Biochemist: Here are the two chains, starting with the target, a UTRA domain-containing protein from Streptomyces: MRALTQDIAIEDNAPYYLLEVTRQPGQKDEITEDVMSGAAVREAIVLELAVGTGEIEQNDPSEVVVRWTHRGQTTRSCTYSKVC
And the starting design, a 93-residue minibinder: SSEENYVLYLARKFLEVQVKRLAKALKNASPEAVEIEQDEALATLDNLIAIIEDPKAKKRAKKIRSKYADQIENAKSYEELKKILKKVVKELQ

Structure prediction before any mutation:
């Protein structure tokens, strides 16, 4: 499984900010925000990649982005940013 | 068996998150929005089936997918889809 073998650049003990944007066709995008521990972020990313259909778009120490597409269009993104 | 239980946990958790998104989204989602969520739910079940190595557990997951596939594909609203996915979550427990 990609997520179980992939090196995800999340620091488990650091706090992260989640910005989730979900496309609502014909309607305003839905936005969800949260603060999560790095460990919680890692578990969420494993879920998104291994079972869900998310794909890593960015995998940097300061920011990891998971993106979903449907028929070539982005339908949801989750941006996990390390809180400085 | 422990890895299988973890995979089933992940599938349940993902669908529960989807159910929560559907509960909070606008009541009268467009047909395209419903289709996106239908396709995501079916893909989650397909990914679960693909990940499971134990033949008995894989067969159970295939039965659950088959039992609910038509209902998921025919849901006309987020509310209908939410109700169906709650049943799927229960069967994965």
């Amino acid at each position: 499984m990609r997520a179980l073998t992939q090196d995800i650049a999340i620091e488990d003990n650091a706090p992260y900010y989640l910005l989730e944007v979900t496309r609502q066709p014909g309607q305003k995008d839905e936005i969800t925000e949260d603060v999560m521990s790095g460990a919680a972020v890692r578990e969420a990313i494993v879920l998104e990649l291994a079972v869900g259909t998310g794909e890593i778009e960015q995998n940097d120490p300061s920011e990891v982005v998971v993106r979903w597409t449907h028929r070539g269009q982005t339908t949801r993104s989750c941006t996990y940013s390390k809180v400085c | 068996s422990s890895e299988e239980n973890y995979v089933l946990y992940l599938a349940r958790k993902f669908l529960e998150v989807q159910v929560k998104r559907l509960a909070k989204a606008l009541k009268n989602a467009s047909p395209e929005a419903v289709e996106i969520e239908q396709d995501e739910a079916l893909a989650t079940l397909d990914n679960l089936i693909a990940i499971i190595e134990d033949p008995k557990a894989k067969k159970r997951a295939k039965k659950i997918r088959s039992k609910y596939a038509d209902q998921i594909e025919n849901a006309k609203s987020y509310e209908e889809l939410k109700k169906i996915l709650k049943k799927v979550v229960k069967e994965l427990q």
How does it sit?

Structural biologist: Everything we say here about structure or binding comes from computer prediction, not from the bench. In the model, the binder's helix 1 lies along a target helix: Tyr9 hydrogen-bonds to the target's Glu43, while Leu10, Lys13 and Phe14 rest against its Leu47. A loop follows, where Ser30 hydrogen-bonds to the backbone of the target's Pro25. Helix 2 then crosses a polar strip. Its Glu35 forms a salt bridge with the target's Arg71, Asp39 bonds to His70, Glu40 bonds to Thr53, and Asn47 holds the backbone of Val51 and Gly52. Near the end of that helix, Ile51 meets the target's Met1.

Biochemist: Trial 1 is R21G + N28Q + E40K. Arg21, on helix 1, sits near the target's Arg76, a like charge. Asn28, in the loop, only grazes Gln27, and Glu40 bonds to Thr53. Is this an upgrade over the current lead for binding?

Structural biologist: No, it's a predicted downgrade, and a large one, so the starting design remains the lead. The model no longer finds a placement it trusts, so there are no new contacts to read. One plausible factor is E40K, which reverses the charge beside Thr53, but the three edits can't be separated.

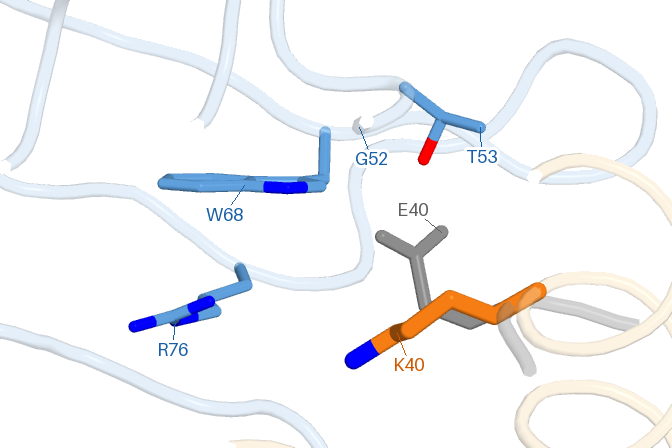
Close-up of E40K, with the old side chain in gray, the new one in orange and the target's Gly52, Thr53, Trp68 and Arg76 in blue. Throughout, dashed lines are the polar contacts of just the one model drawn; the text follows the consensus of the predictions, so the two can differ.

Biochemist: Trial 2 is A43I + L48F, both on helix 2. Ala43 lightly brushes the target's Val51 and Thr53, and Leu48 has no lasting contact with the target. Suppose both were present. Would this become a poorer binder?

Structural biologist: Yes, a poorer one is predicted, by a plain margin, and the lead is unchanged. The docking becomes uncertain, so the new contacts can't be trusted. Both edits add bulk, which may crowd the helix, though nothing shows which one matters.

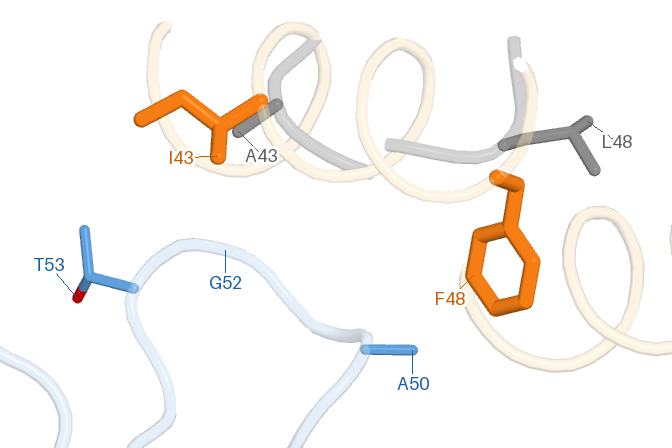
Close-up of A43I and L48F, with the target's Ala50, Gly52 and Thr53.

Biochemist: Trial 3 is R21P + A25I + E35Q. Arg21 is again the residue near Arg76. Ala25, in the loop, just reaches the target's Glu30. Glu35, on helix 2, lies against His70 and pairs with Arg71. Could this set boost binding?

Structural biologist: No, it likely reduces binding, and by a lot. We keep the starting design. Again the model can't settle on a docked position. Proline fits poorly inside a helix, and glutamine lacks the charge that pairs with Arg71, so either may contribute.

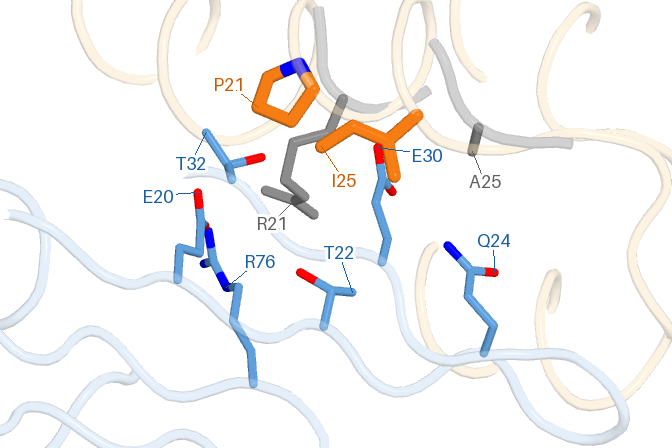
Close-up of R21P and A25I, the variant laid onto the earlier design's pose, with the target's Glu20, Thr22, Gln24, Glu30, Thr32 and Arg76.

Biochemist: Trial 4 is A25V + I36L. Ala25 has that faint touch on Glu30. Ile36, on helix 2, nestles against the target's Pro25, His70 and Thr75. Is the pair an upgrade over the current lead?

Structural biologist: No, it's a sideways move by prediction, so neither edit is carried forward. Val25 makes light contact with Gln24 and Glu30. Leu36 keeps Thr75 but gives up Pro25 and His70. Leucine and isoleucine are equally greasy and similar in size, which may be why so little changes overall.

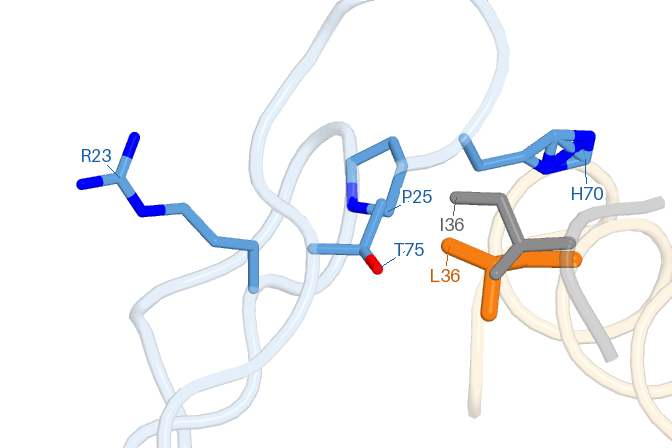
Close-up of I36L, with the target's Arg23, Pro25, His70 and Thr75.

Biochemist: Trial 5 is V7L + T44V. Val7, on helix 1, has no lasting target contact. Thr44, on helix 2, leans on the target's Val51. With both present, would the design bind less well?

Structural biologist: No, a better binder is predicted, by a plain margin. Both edits carry forward, and this is now the current lead. Leu7 reaches the target's Met1, and Val44 keeps its place against Val51. Extra greasy surface facing greasy residues is a likely reason, though the trial doesn't divide the credit.

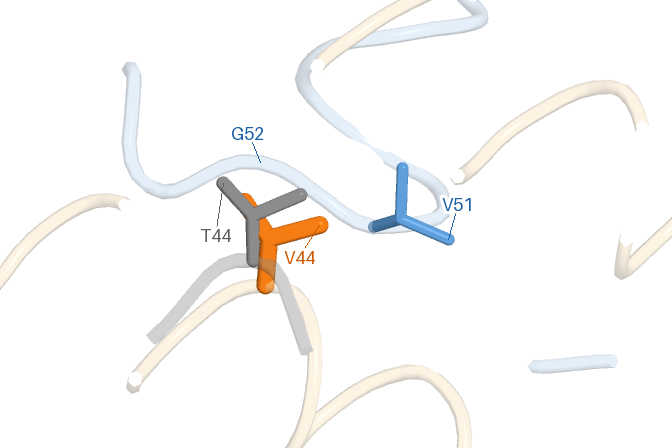
Close-up of T44V, with the target's Val51 and Gly52.

Biochemist: Trial 6 is A33F + E40Y, both on helix 2. Ala33 lightly meets the target's Pro25. Glu40 bonds to Thr53 but also sits near Glu48, another negative charge. Could the pair boost binding?

Structural biologist: No, binding is predicted to weaken, plainly though not drastically. The lead stays put. Phe33 spreads over the target's Arg23, Gln24 and Pro25, and Tyr40 still rests on Thr53 but without the hydrogen bond. Elsewhere, Ile36 leaves Pro25 and Tyr78 loses its hydrogen bond to Gln24. The added aromatic surface may not repay those losses.

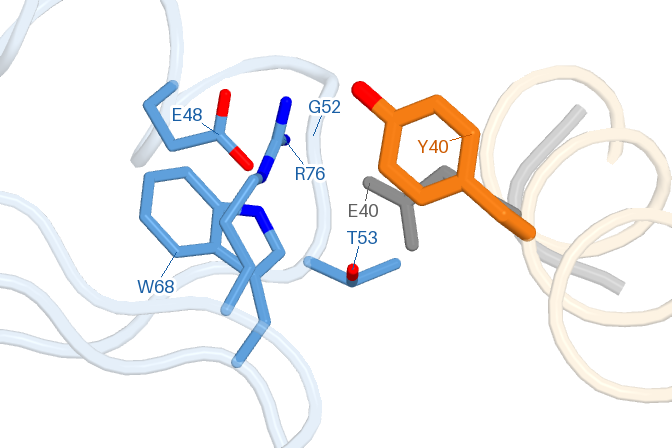
Close-up of E40Y, with the target's Glu48, Gly52, Thr53, Trp68 and Arg76.

Biochemist: Trial 7 is L26D + A43R. Leu26, in the loop, covers part of the target's Gln27. Ala43 only skims Val51 and Thr53. Is this an upgrade over the current lead?

Structural biologist: Yes, it's a predicted upgrade, of plain size. Both edits join V7L and T44V in the new lead. Arg43 now lies against Thr53, perhaps because its side chain is much longer than alanine's. Asp26 hardly meets Gln27, but Ser30's backbone gains a hydrogen bond to that residue. There are costs: Glu35 and Asp39 each lose a contact with His70. The gain belongs to the pair.

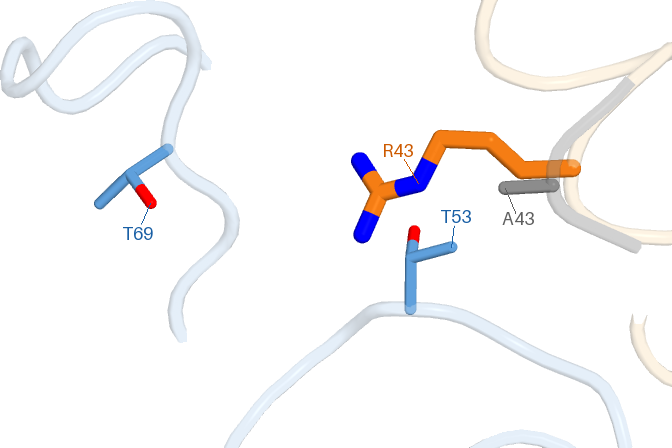
Close-up of A43R, with the target's Thr53 and Thr69.

Biochemist: Trial 8 is K13W + N28L + I51Y. Lys13, on helix 1, rests on the target's Leu47. Asn28 grazes Gln27 from the loop. Ile51, late in helix 2, sits on Ala50. Suppose all three were present. Would the binder be a poorer one?

Structural biologist: Yes, a much poorer one is predicted, and the lead holds. Trp13 touches both Glu43 and Leu47, Leu28 still only grazes Gln27, and Tyr51 stays on Ala50. Leu10 and Val44 even gain contact with Val51. Against that, Arg21 leaves Arg76 and Ser30's backbone loses its bond to Gln27. These contacts don't account for so large a drop.

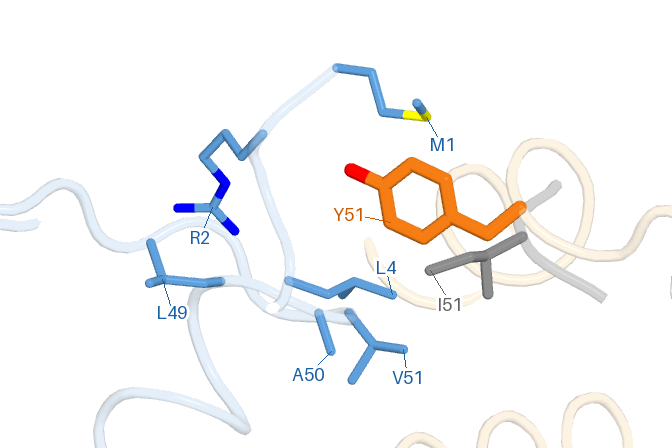
Close-up of I51Y, with the target's Met1, Arg2, Leu4, Leu49, Ala50 and Val51.

Biochemist: Trial 9 is K24R + E37P + E40K. Lys24, on helix 1, has no lasting target contact. On helix 2, Glu37 hydrogen-bonds to the target's Gln24 and Glu40 to Thr53. Could these edits boost binding?

Structural biologist: No, they likely reduce it, by a large margin. The lead is untouched. The model offers no dependable docking. E37P and E40K both replace a glutamate that holds a hydrogen bond, and proline also tends to break a helix, so helix 2 is the likelier source of trouble.

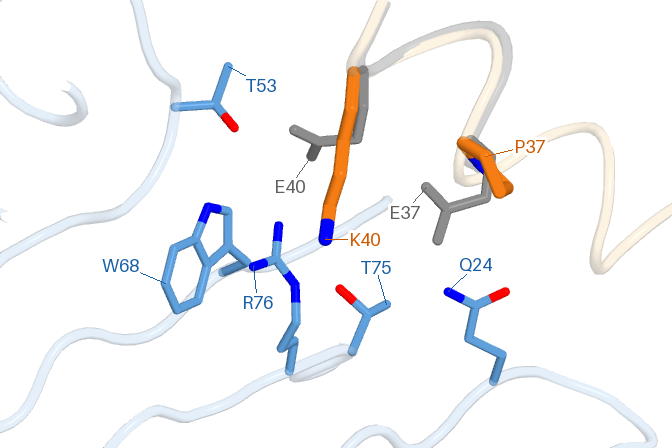
Close-up of E40K and E37P, the variant laid onto the earlier design's pose, with the target's Gln24, Thr53, Trp68, Thr75 and Arg76.

Biochemist: Trial 10 is I51L + A57V. Ile51 sits on the target's Ala50. Ala57, on helix 3, has no lasting contact with the target. Is this an upgrade over the current lead?

Structural biologist: No, it's a predicted downgrade of plain size, and neither edit is kept. Leu51 touches Ala50 and Val51 only lightly, and Val57 still meets nothing on the target. Leu10 and Val44 both gain contact with Val51, so the contacts don't settle why the design slips.

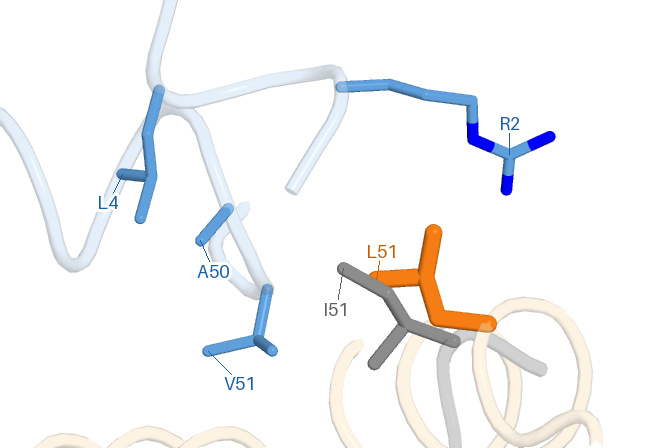
Close-up of I51L, with the target's Arg2, Leu4, Ala50 and Val51.

Biochemist: Trial 11 is E37V + I51V. Glu37 bonds to the target's Gln24, and Ile51 sits on Ala50. With both changed, would the design become a poorer binder?

Structural biologist: Yes, far poorer by prediction, so the lead stands. Neither Val37 nor Val51 of the binder keeps a lasting contact, and Ser30's backbone bond to Gln27 goes too. Valine's side chain can't hydrogen-bond as glutamate's does, and it is shorter than isoleucine's, which fits both losses.

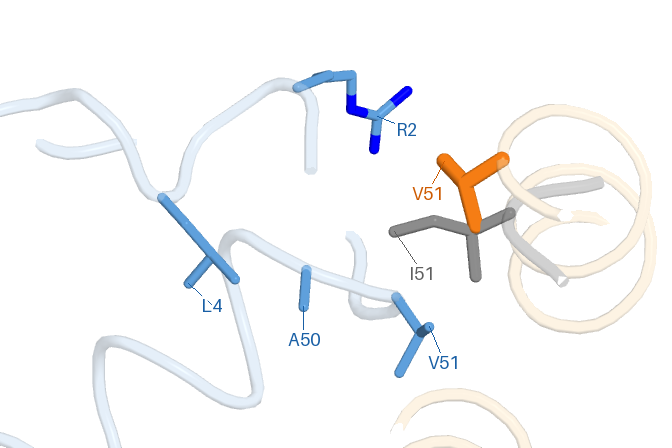
Close-up of I51V, with the target's Arg2, Leu4, Ala50 and Val51.

Biochemist: Trial 12 is E32K + A33G + E40P, all on helix 2. Glu32 rests on the target's Pro25, Ala33 on Gln24 and Gln27, and Glu40 bonds to Thr53. Could this set boost binding?

Structural biologist: No, a steep loss is predicted, and nothing carries over. The docked position is too uncertain to read contacts from. Glycine and proline both tend to weaken helices, so helix 2 may no longer present its side chains well. E32K's share is unknown.

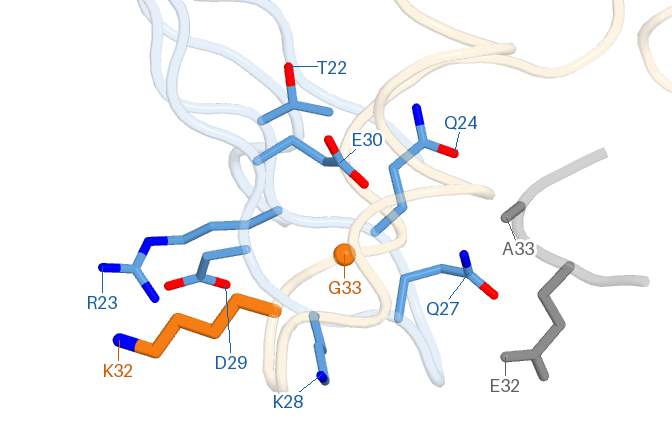
Close-up of A33G and E32K, the variant laid onto the earlier design's pose, with the target's Thr22, Arg23, Gln24, Gln27, Lys28, Asp29 and Glu30.

Biochemist: Trial 13 is R21E + E40T. Arg21 lies against the target's Arg76 despite the matching charge, and Glu40 bonds to Thr53. Is this pair an upgrade over the current lead?

Structural biologist: No, it's a large predicted downgrade, and the lead remains. Neither new residue holds a lasting contact. Lys13 also leaves Leu47, while Val44 gains Val51. Threonine is shorter than glutamate and may not reach Thr53. Glu21 is a surprise: its charge is opposite to Arg76's, yet no contact forms.

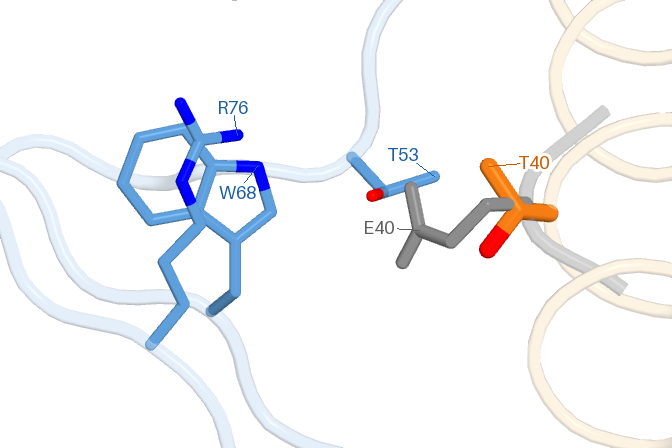
Close-up of E40T, with the target's Thr53, Trp68 and Arg76.

Biochemist: Trial 14 is L10I + A29E + R43L. Leu10, on helix 1, rests on the target's Leu47. Ala29, in the loop, hardly meets Gln27. Arg43 lies along Thr53. Suppose all three were present. Would binding suffer?

Structural biologist: Yes, badly, by prediction, and the lead is kept. Yet Ile10 touches both Leu47 and Val51, Glu29 still grazes Gln27, and Leu43 stays on Thr53. Phe14 trades Leu47 for Val51, Ser30's backbone bond to Gln27 disappears, and Glu40 again sits near the target's Glu48. That charge repulsion may hurt, but it hardly explains the whole drop.

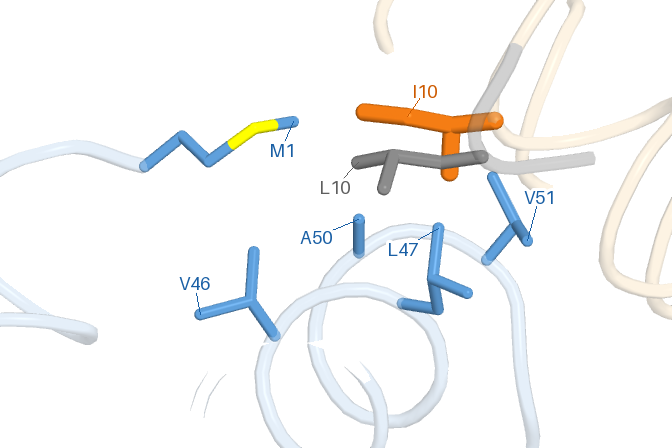
Close-up of L10I, with the target's Met1, Val46, Leu47, Ala50 and Val51.

Biochemist: Trial 15 is E35L + E37K, both on helix 2. Glu35 forms the salt bridge with the target's Arg71, and Glu37 bonds to Gln24. Could the two edits boost binding?

Structural biologist: No, they likely reduce it severely. The lead doesn't change. The model loses its grip on the docked position. Leucine can't pair with Arg71's charge, and that is a reasonable suspect, though E37K changes a second polar contact at the same time.

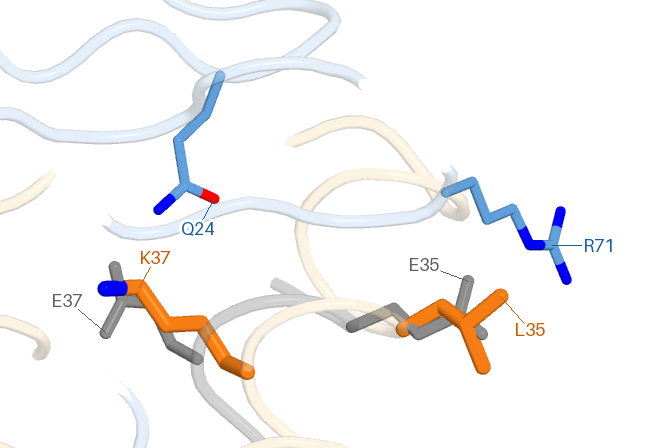
Close-up of E35L and E37K, with the target's Gln24 and Arg71.

Biochemist: Trial 16 is E32I + R43F. Glu32 rests on the target's Pro25, and Arg43 on Thr53. Is this an upgrade over the current lead?

Structural biologist: No, it's a predicted downgrade, again a large one, and both edits are dropped. No reliable docking emerges. Each edit swaps a charged side chain for a greasy one, which may suit these polar surroundings poorly, but without a trusted position that stays a guess.

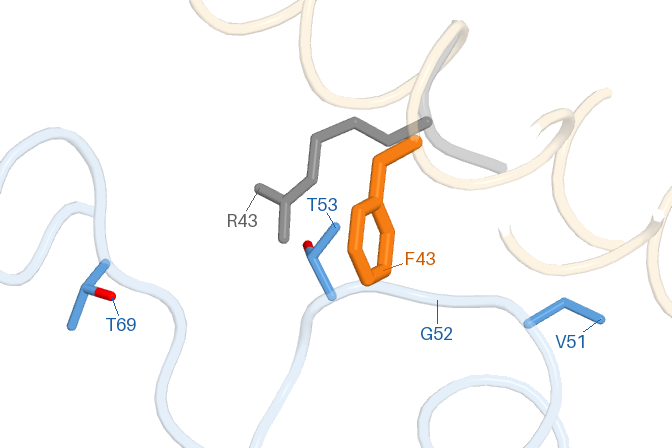
Close-up of R43F, with the target's Val51, Gly52, Thr53 and Thr69.

Biochemist: Trial 17 is R21M + S30T. Arg21 lies against the target's Arg76. Ser30, in the loop, bonds through its side chain to Pro25's backbone and through its own backbone to Gln27. With both edits in place, would this be a poorer binder?

Structural biologist: Yes, plainly poorer by prediction, and the lead is retained. Met21 has no lasting contact. Thr30 keeps the bond to Pro25's backbone and touches Gly26, but loses the one to Gln27. Asp39 regains a bond to His70 and Glu40 lies closer on Thr53, so the result isn't all loss. The extra methyl on threonine may shift the loop slightly.

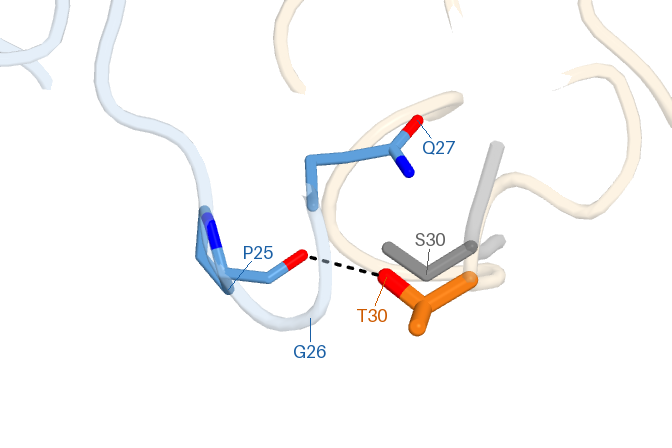
Close-up of S30T, with the target's Pro25, Gly26 and Gln27.

Biochemist: Trial 18 is D39N + N47Q, on helix 2. Asp39 sits against the target's His70. Asn47 bonds to the backbone of Val51 and Gly52. Could this pair boost binding?

Structural biologist: No, a large loss is predicted, and the lead stands. Asn39 has no lasting contact, and Gln47 only skims Ala50 and Val51, with its hydrogen bonds gone. Glu32 takes over the salt bridge to Arg71 from Glu35 and bonds to His70, apparently without compensating. Glutamine carries the same amide as asparagine on a longer arm, which may put it out of place.

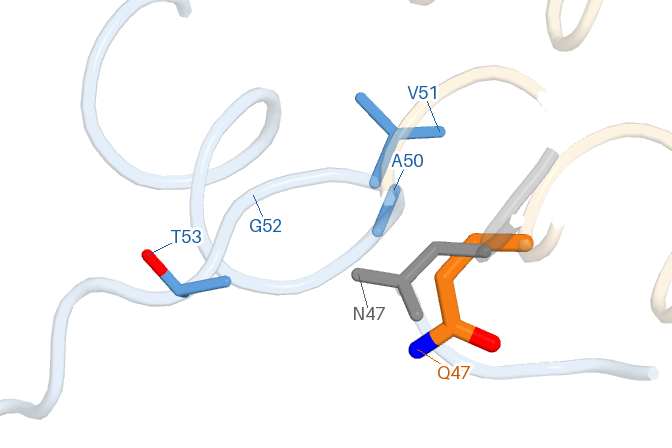
Close-up of N47Q, with the target's Ala50, Val51, Gly52 and Thr53.

Biochemist: Trial 19 is F14V + V17D + I51L. Phe14, on helix 1, touches the target's Leu47, Glu48 and Gly52. Val17, on the same helix, has no lasting target contact. Ile51 sits on Ala50. Is this an upgrade over the current lead?

Structural biologist: Yes, it's a predicted upgrade of plain size, and all three edits carry forward. Val14 keeps Leu47 and Gly52 but leaves Glu48. Asp17 still meets nothing on the target, and Leu51 only lightly touches Arg2, Ala50 and Val51. Leu10 gains Val51. A smaller greasy residue seems to be enough at position 14, but the contacts don't show which edit earns the gain.

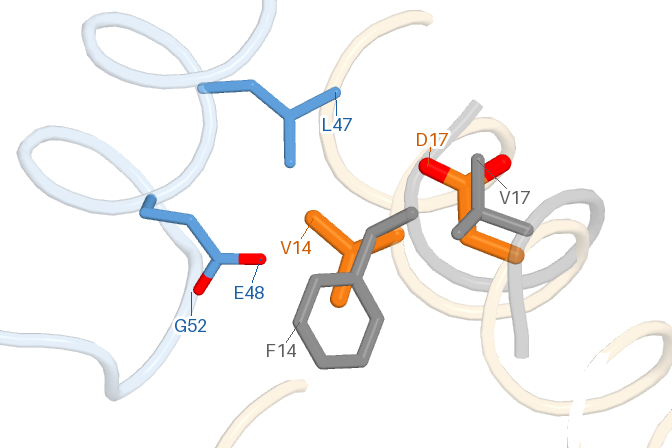
Close-up of F14V and V17D, with the target's Leu47, Glu48 and Gly52.

Biochemist: So which design stands as the overall best?

Structural biologist: The one from trial 19. It carries V7L, F14V, V17D, L26D, A43R, T44V and I51L, and it is predicted to be far better than the start, with a confidently modelled interface: SSEENYLLYLARKVLEDQVKRLAKADKNASPEAVEIEQDEALRVLDNLIALIEDPKAKKRAKKIRSKYADQIENAKSYEELKKILKKVVKELQ

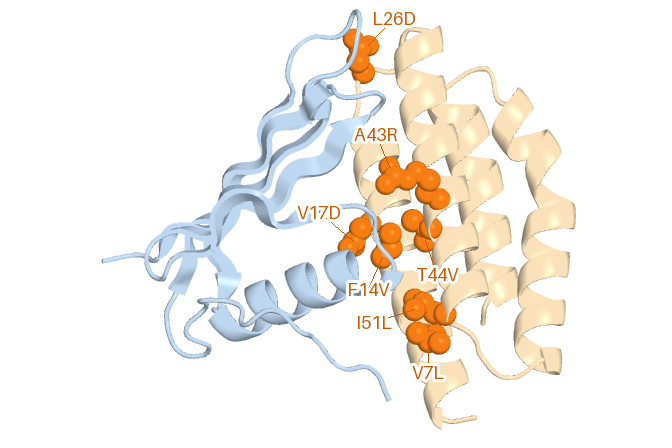
The whole final complex, with the target in pale blue, the binder in pale orange and the side chains that differ from the start as orange spheres.

Biochemist: What does this target want from a binder, then?

Structural biologist: The predictions favor a helix 1 with Tyr9 at the target's Glu43 and modest greasy residues at 10 and 14 facing Leu47 and Val51. In the loop, they favor keeping Ser30 by Pro25.

Helix 2 needs mostly polar side chains. Glutamates at 35, 37 and 40 serve Arg71, Gln24 and Thr53, and every replacement tried there falls behind, though always alongside other edits. The same holds for Glu32 at Pro25, and for Asp39 and Asn47, which were changed only together. At 43, a long arginine over Thr53 is favored over leucine or phenylalanine, with the same caution.

Biochemist: And what should a designer avoid?

Structural biologist: Proline within the helices, for one: each trial containing it does far worse. Arg21 is also best left alone. Glycine, proline, glutamate and methionine all appear in losing sets, even though arginine faces a like charge, and the contacts don't explain why. Position 51 stays open, since leucine appears in both a losing and a winning set. Finally, don't just count contacts: several weaker designs gain a touch on Val51 and still fall behind.